# A minibinder at the tryptophan site of a thioredoxin domain

A tryptophan sits just ahead of the Cys-Gly-Pro-Cys motif of the target, a thioredoxin domain-containing protein. Its broad indole ring marked the site faced by a 73-residue minibinder. All structures and outcomes here were computed, and none was measured in a laboratory.

Target sequence: MKTVLALTLFLNLLAAPRLAPLWQTNLEQAKNEAKAGHKLILLYFSGSDWCGPCIKLKKEIYESDAFTTYADKQLVLVRADFPRAKKNQLSAEQTAHNESLAERYNPDGQFPMTVLLDANGKVLRNWSGYPASLTLQSLINDIDAAAAAH

Starting binder sequence: QPPSPEARERFRPVYKYYLYRARRERRLEEGEEPDENETDDDEEENMRLLRRYFRKHPRKYRRYIRMYHRYMQ

Co-folded model of the target and the binder:
Amino acid sequence: MKTVLALTLFLNLLAAPRLAPLWQTNLEQAKNEAKAGHKLILLYFSGSDWCGPCIKLKKEIYESDAFTTYADKQLVLVRADFPRAKKNQLSAEQTAHNESLAERYNPDGQFPMTVLLDANGKVLRNWSGYPASLTLQSLINDIDAAAAAH
Amino acid sequence: QPPSPEARERFRPVYKYYLYRARRERRLEEGEEPDENETDDDEEENMRLLRRYFRKHPRKYRRYIRMYHRYMQ
């Protein structure tokens, strides 16, 4: 009884709920992980405190259980954020990194912008904005199609 | 034909992004810190910041104008 209870309690503490995949902030680290895991990279450009469609996309798709489960197996996630409020400011180094990513992968300055990369940083596909045609299922289908053709 | 409300909403993030870039470049040039109470409410100042920024970055100005025409016309 006591030994079984202690084991059950210990296993419950170790059996944490499925955690959302971490959104990384450094593309070079993401490339290394993508190579090691044989995964693609999803690069998300957001304005976390000013871009209404970005906030909506994050809440409705990127924070969904179905996307989280898919991304845990298939993707390395990178977020390039551009906050405006001083309390949300990133370090000078991180800000410069995000701006360099935007120059290369989002040169027109569209927000939200989602870019699918291979492990070497080659663009496979992108999705501009958050139109009604962009859904969780359409995104997953598009990623699967790009992965199969790559 | 005049731009739809939907077209204006699609373009608004482009405008806000370039305004962000213009403000950041100005602060770096002047050694200033971000202001917690900063807003986009001063349209005259916003236009001054954007004109200064695009004067220094003509390729980005062309991209900005292309995106405006894409969404507004």
């Amino acid at each position: 009884m006591k030994t079984v209870l202690a084991l059950t309690l210990f296993l419950n503490l170790l059996a944490a709920p499925r955690l959302a995949p971490l959104w990384q902030t450094n593309l070079e680290q993401a490339k290394n992980e993508a190579k090691a895991g044989h995964k693609l990279i999803l690069l998300y450009f957001s304005g976390s405190d000013w871009c209404g469609p970005c906030i909506k996309l994050k809440k409705e798709i990127y924070e969904s259980d179905a996307f989280t489960t898919y991304a845990d197996k298939q993707l390395v996630l990178v977020r390039a954020d551009f906050p405006r409020a001083k309390k949300n400011q990133l370090s000078a180094e991180q800000t410069a990194h995000n701006e360099s990513l935007a120059e290369r992968y989002n040169p027109d300055g569209q927000f939200p912008m989602t870019v699918l990369l291979d492990a070497n940083g080659k663009v496979l596909r992108n999705w501009s904005g958050y139109p009604a045609s962009l859904t969780l299922q359409s995104l997953i289908n598009d990623i699967d199609a790009a992965a199969a053709a790559h | 034909q005049p731009p739809s409300p939907e077209a204006r909403e699609r373009f608004r993030p482009v405008y806000k992004y370039y305004l962000y870039r213009a403000r950041r470049e100005r602060r770096l040039e002047e050694g200033e810190e971000p202001d917690e109470n900063e807003t986009d409410d001063d349209e005259e100042e916003n236009m001054r910041l954007l004109r200064r920024y695009f004067r220094k970055h003509p390729r980005k100005y062309r991209r900005y104008i292309r995106m405006y025409h894409r969404y507004m016309q």

In the starting model, the binder's first helix lay against that tryptophan, Trp50, and the target's Phe82 and Phe111. A binder loop met target Arg84 and Lys86, while the third helix followed the target from Glu103 to Gln110. Each mutant was made from the running best, initially the starting design, and compared with it.

## The third helix and the aromatic patch

Mutating binder Arg70 to Met had a negative predicted effect. This third-helix arginine had no steady partner on the target, and the mutant could not be placed reliably, so the contacts did not explain the loss.

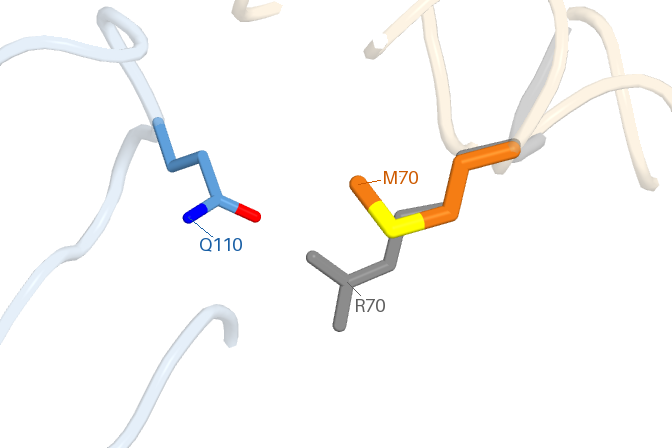
Binder Arg70 to Met, overlaid on the earlier pose near target Gln110, with the old side chain gray, the new one orange and the target blue. Only one of the repeated predictions is pictured each time, with dashes for its possible hydrogen bonds; the text counts only contacts that most of the models share.

Binder Tyr20 to Ala, together with Glu36 to Asp, was disfavored by the calculation. Tyr20, in the first helix, had rested against target Phe82, and Glu36, in the loop, against target Lys86. Alanine removed an aromatic ring, while aspartate kept the charge but shortened its reach. Either could have loosened the fit, though the mutant gave no dependable pose to inspect.

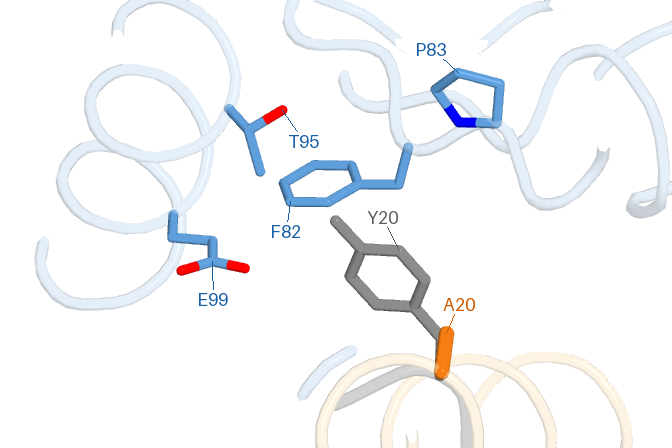
Binder Tyr20 to Ala, overlaid on the earlier pose beside target Phe82, Pro83, Thr95 and Glu99.

With binder Arg66 to Lys, predicted binding was weaker. The arginine, in the third helix, had only grazed target Asp108, and the mutant's placement was uncertain. Lysine preserved the positive charge, so this faint contact offered no clear explanation.

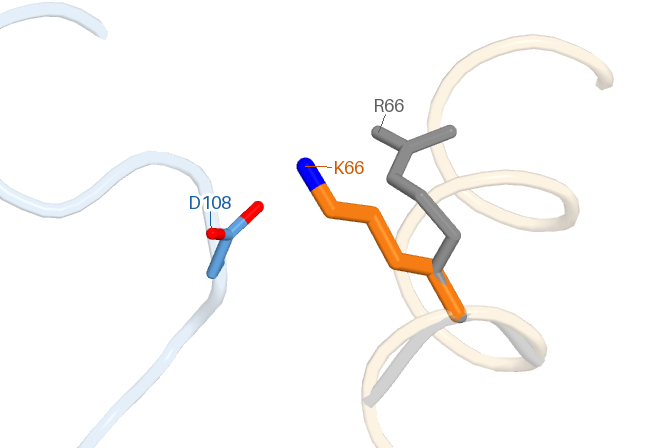
Binder Arg66 to Lys beside target Asp108.

A mutant combining binder Tyr17 to Ser, Glu36 to Met, Lys60 to Phe and Arg63 to Leu was less likely to bind, by the model. Tyr17 had nestled among target Phe82, Gly109 and Phe111, a space that small, polar serine would fill poorly. Glu36 had touched target Lys86, Lys60 had formed a salt bridge with target Glu103, and Arg63 had leaned on target Pro107. No trustworthy pose emerged, and the loss could not be assigned to any one mutation.

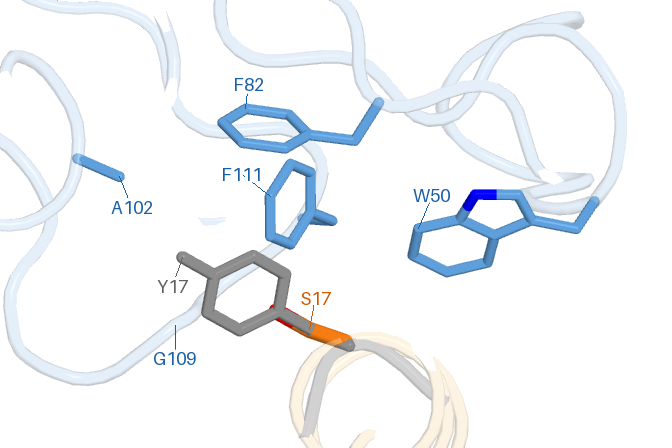
Binder Tyr17 to Ser, overlaid on the earlier pose among target Trp50, Phe82, Gly109 and Phe111.

Predicted affinity was lower for binder Asp40 to Leu with Arg63 to Phe. Asp40, in the loop, had made a salt bridge with target Arg84, which leucine could not form. Phenylalanine might in principle suit target Pro107, but it replaced a flexible, charged side chain near the target's acidic residues. Because the complex was poorly defined, lost charge pairing remained only a possible cause.

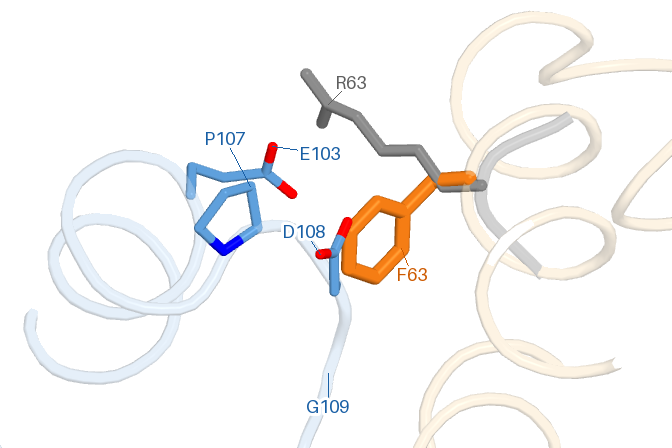
Binder Arg63 to Phe, overlaid on the earlier pose near target Glu103, Pro107 and Asp108.

On its own, binder Lys60 to Phe was disfavored by the calculation. The lysine had paired with target Glu103, and the mutant had no reliable docking position. This single mutation suggested that a positive charge suited that glutamate better than a hydrophobic ring did. The starting design remained the running best.

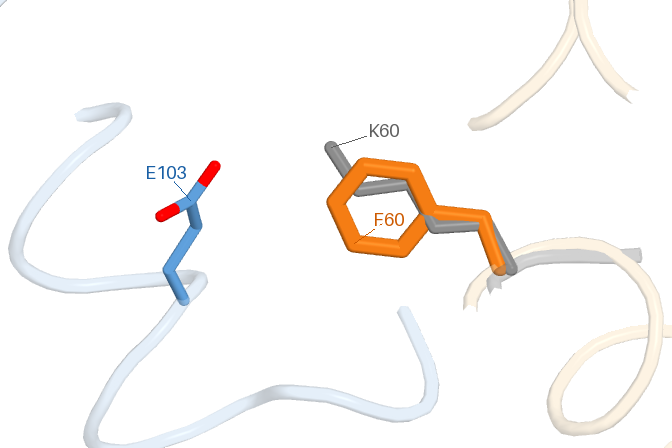
Binder Lys60 to Phe beside target Glu103.

## The first helix and the neighboring loop

Binder Tyr17 to Phe, Tyr18 to Thr, Asp35 to Glu and Arg66 to Leu together made predicted binding much stronger. Phe17 kept the tyrosine's contacts with target Phe82, Gly109 and Phe111 and also reached Trp50. Thr18 gave up a hydrogen bond to the backbone of target Pro107, Glu35 brushed target Lys86 as the aspartate had, and Leu66 had no lasting contact. Elsewhere, binder Glu36 stopped packing against Lys86.

The first helix may have settled better onto the aromatic patch, but these contacts hardly accounted for so large a gain, and no mutation was isolated. The mutant became the running best, with all four mutations carried forward.

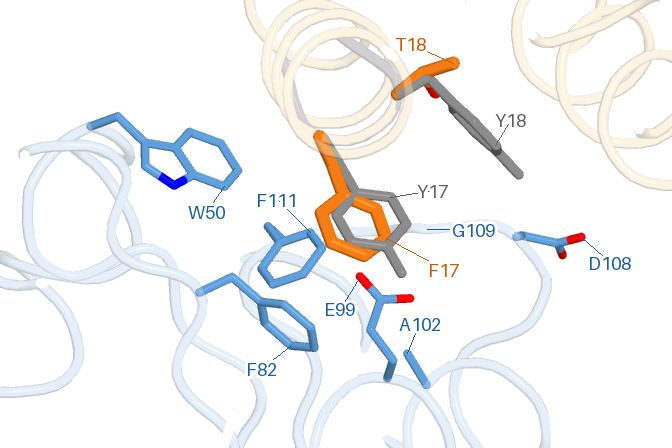
Binder Tyr17 to Phe and Tyr18 to Thr near target Trp50, Phe82, Asp108, Gly109 and Phe111.

For binder Tyr20 to Arg, Arg21 to Lys, Arg24 to Glu and Glu35 to Asp, the predicted effect was strongly negative. In the running best, Tyr20 lay against target Phe82 and Arg84, Arg21 formed salt bridges with target Glu99 and Glu103, and Arg24 touched target Thr95. Glu35 only skimmed target Lys86. The mutations would have put a positive charge near Arg84 and a negative one near Glu99, so repulsion was plausible, although the modelled complex was too uncertain to show it.

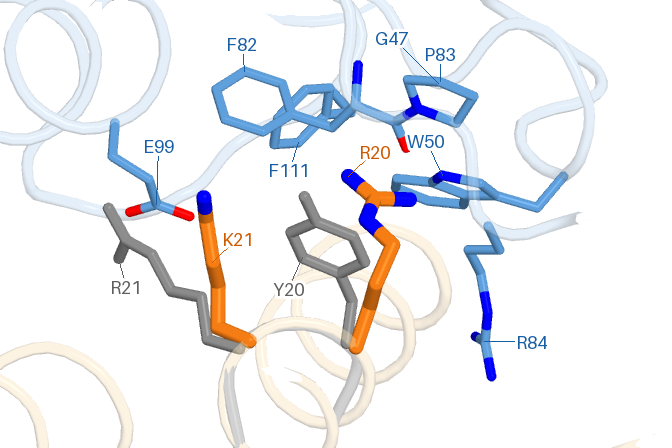
Binder Tyr20 to Arg and Arg21 to Lys, overlaid on the earlier pose near target Trp50, Phe82, Arg84 and Glu99.

The combination of binder Phe17 to Tyr, Pro34 to Ala, Arg59 to Glu and Met67 to Asn had much lower predicted affinity. Tyr17 kept the same neighbors as phenylalanine, and position 59 had no steady contact in either form. Ala34 only grazed target Lys86 and Gln89, where the rigid proline had fitted closely. Asn67 traded methionine's packing against target Asp108 and Gln110 for hydrogen bonds to the Asp108 backbone and to Gln110. Lost packing may have outweighed those bonds, since polar groups must shed water before they can pair.

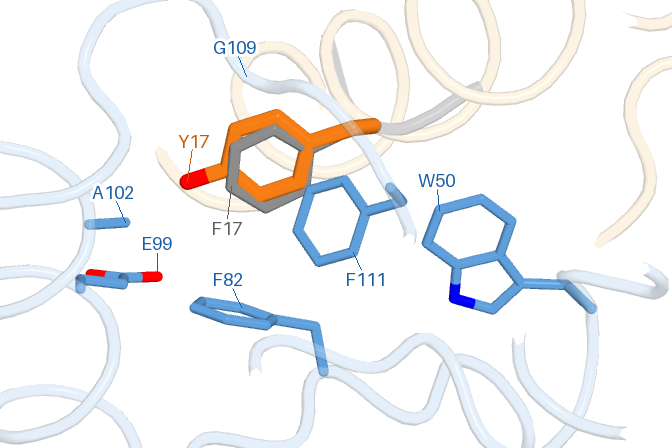
Binder Phe17 to Tyr among target Trp50, Phe82, Gly109 and Phe111.

With Lys16 to Tyr, Phe17 to Tyr, Pro34 to Asp and Leu66 to Arg, the binder was far less likely to bind, by the model. Lys16 had lain along target Trp50, Phe17 in the aromatic patch and Pro34 against target Lys86 and Gln89, while Leu66 had no regular partner. The new contacts could not be read with confidence. Replacing proline may have loosened the loop, but that was only one candidate cause.

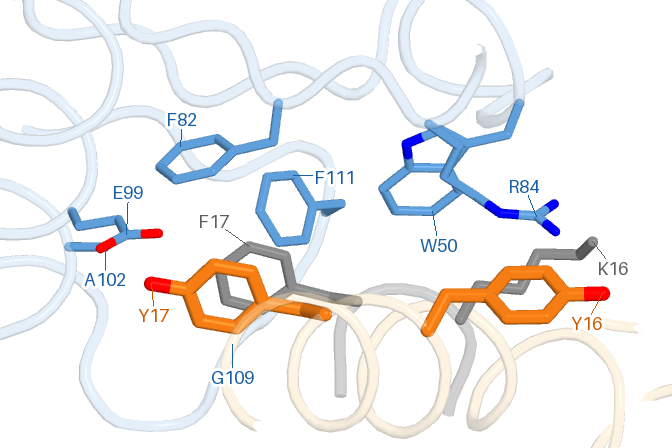
Binder Phe17 to Tyr and Lys16 to Tyr near target Trp50, Phe82, Arg84 and Phe111.

## The target backbone beside the aromatic rings

Binder Tyr20 to Trp, paired with Leu66 to Lys, was favored by the calculation. Trp20 stayed against target Phe82, exchanged contact with Arg84 for Thr95, and hydrogen-bonded to the backbone of target Pro83. Its indole offered both a wide packing face and an NH donor. Lys66 formed a salt bridge with target Asp108, and the backbone of binder Thr39 gained a hydrogen bond to target Arg84. Either mutation could have contributed, and both entered the running best.

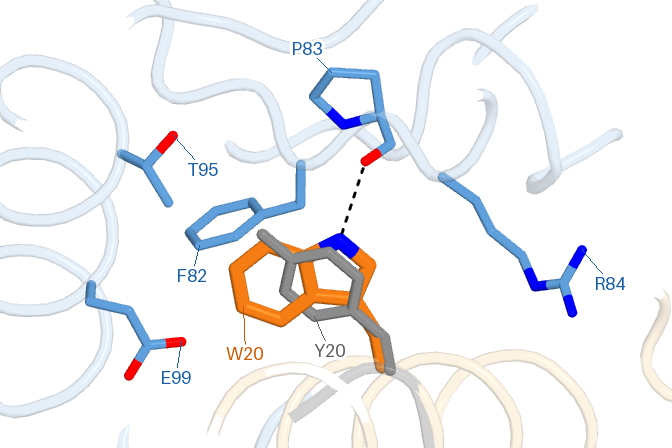
Binder Tyr20 to Trp beside target Phe82, Pro83, Arg84 and Thr95.

Mutating binder Pro13 to Asn gave higher predicted affinity. The proline had sat against target Phe111, whereas asparagine hydrogen-bonded to that residue's backbone and lay against Trp50. Nearby, binder Glu9 reached target Pro53 and binder Arg10 hydrogen-bonded to target Ser128, although the Thr39 bond disappeared. The gain could have come from the new contacts, from removing a proline that disturbed the first helix, or from both. Asn13 was carried forward.

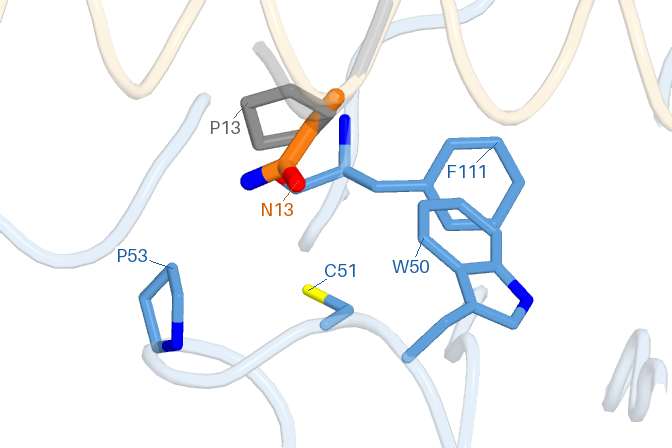
Binder Pro13 to Asn near target Trp50, Cys51, Pro53 and Phe111.

## The central pocket and its charged rim

Predicted binding was weaker with binder Val14 to Tyr, Lys16 to Tyr, Glu36 to Gln and Arg63 to Tyr. Position 14 shifted from target Gln110 to Asp108 and Gly109, Tyr16 touched target Arg84 as well as Trp50, and Gln36 lost a faint contact with target Lys86. Tyr63 packed against and hydrogen-bonded to Asp108, giving up the arginine's salt bridge there and its contact with target Pro107.

The changes spread. Binder Asn13 reached target Cys51, and binder Trp20 and Arg24 reached Glu99. However, Phe17 left target Trp50, Trp20 lost its bond to target Pro83, and Pro34 left target Gln89. The added rings may have nudged the binder out of its earlier fit.

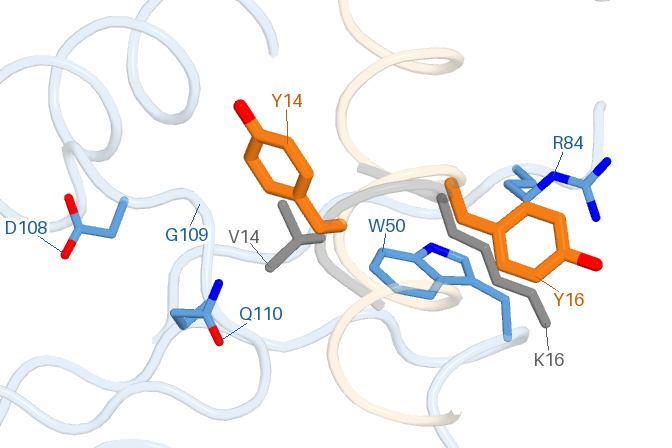
Binder Val14 to Tyr and Lys16 to Tyr near target Trp50, Arg84, Asp108, Gly109 and Gln110.

Binder Phe17 to Leu with Pro34 to Asp was strongly disfavored by the calculation. Phe17 had been surrounded by target Trp50, Phe82, Ala102, Gly109 and Phe111, and Pro34 had rested on target Lys86 and Gln89. Leucine lacked the flat ring and aspartate the rigid backbone, and no convincing pose remained. Every mutant that replaced Pro34 had also changed position 17, so the proline's own contribution was unresolved.

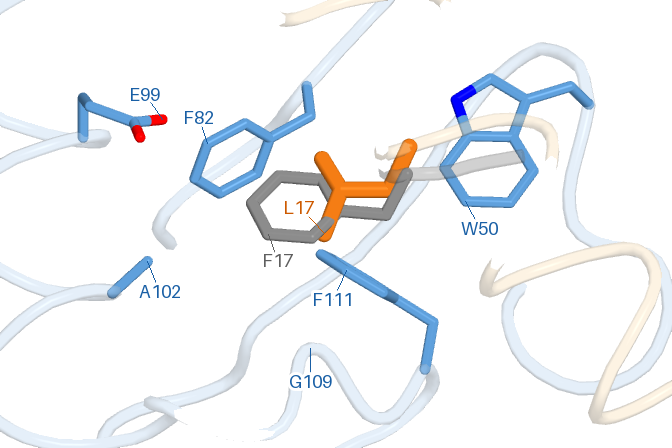
Binder Phe17 to Leu among target Trp50, Phe82, Ala102, Gly109 and Phe111.

Changing binder Lys66 to Tyr left predicted affinity about the same, and the running best kept its lysine. The salt bridge with target Asp108 vanished, and tyrosine found no steady replacement. That bridge therefore seemed dispensable, perhaps because binder Arg63 also paired with Asp108. By inference, Trp20 was the likelier source of the gain it had shared with Lys66.

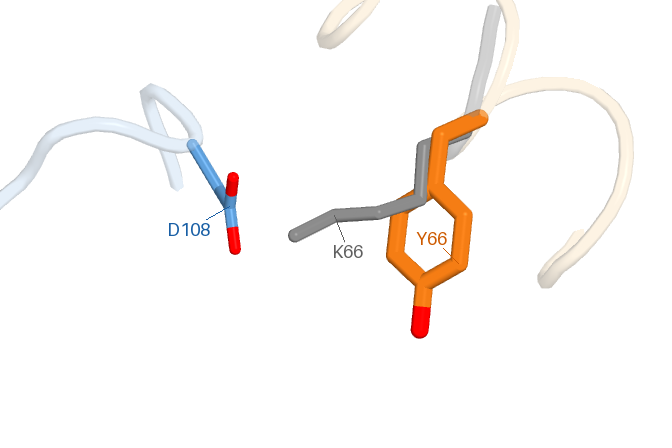
Binder Lys66 to Tyr beside target Asp108.

Tested alone, binder Phe17 to Tyr had an essentially neutral predicted effect and was not carried forward. Tyrosine retained target Trp50, Phe82, Gly109 and Phe111, lost Ala102 and added a hydrogen bond to Glu99. Either ring evidently fitted this background. The large swings seen earlier with this exchange may thus have depended on the accompanying mutations.

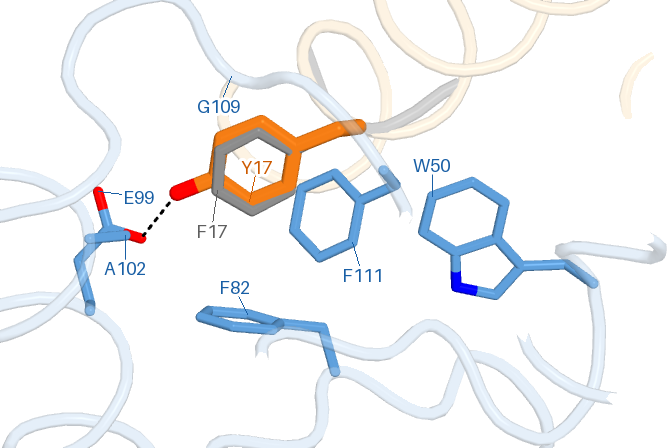
Binder Phe17 to Tyr among target Trp50, Phe82, Glu99, Ala102 and Phe111.

## The interface as a whole

The overall best design carried Pro13 to Asn, Tyr17 to Phe, Tyr18 to Thr, Tyr20 to Trp, Asp35 to Glu and Arg66 to Lys. Its predicted binding was far stronger than the starting design's, and its interface was modelled with confidence. Lys66 had been disfavored in the starting background, so its presence here did not establish a benefit.

Final binder sequence: QPPSPEARERFRNVYKFTLWRARRERRLEEGEEPEENETDDDEEENMRLLRRYFRKHPRKYRRYIKMYHRYMQ

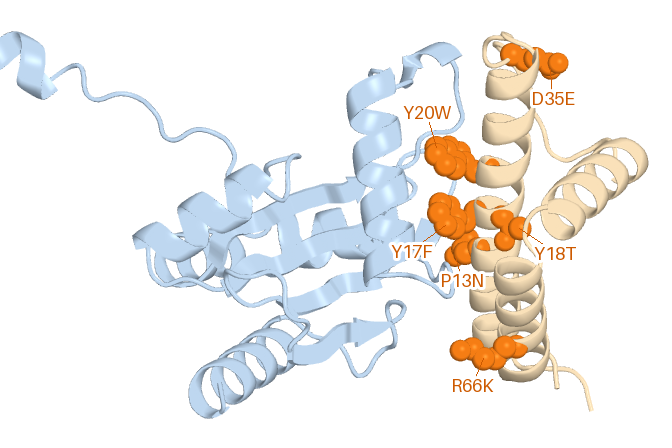
The final complex, with the target pale blue, the binder pale orange and the side chains that differ from the start as orange spheres.

The predictions favored a first helix that covered target Trp50, Phe82 and Phe111 while hydrogen-bonding to the nearby backbone. On the binder, that meant phenylalanine or tyrosine at 17, asparagine rather than proline at 13, and probably tryptophan at 20. Around this core, the favored design matched charges, with binder Arg21 facing target Glu99, Lys60 facing Glu103, Arg63 facing Asp108, and the acidic Glu33 and Asp40 facing Lys86 and Arg84, respectively. It also retained the packing of binder Pro34 and Met67, while position 66 accepted lysine or tyrosine.

The calculations argued against phenylalanine at binder position 60 and, for unclear reasons, methionine at 70. With less certainty, because the mutations came in groups, they also disfavored removing the rings at 17 or 20, replacing Pro34, putting like charges opposite the target's charged rim, and adding several bulky rings around the central pocket.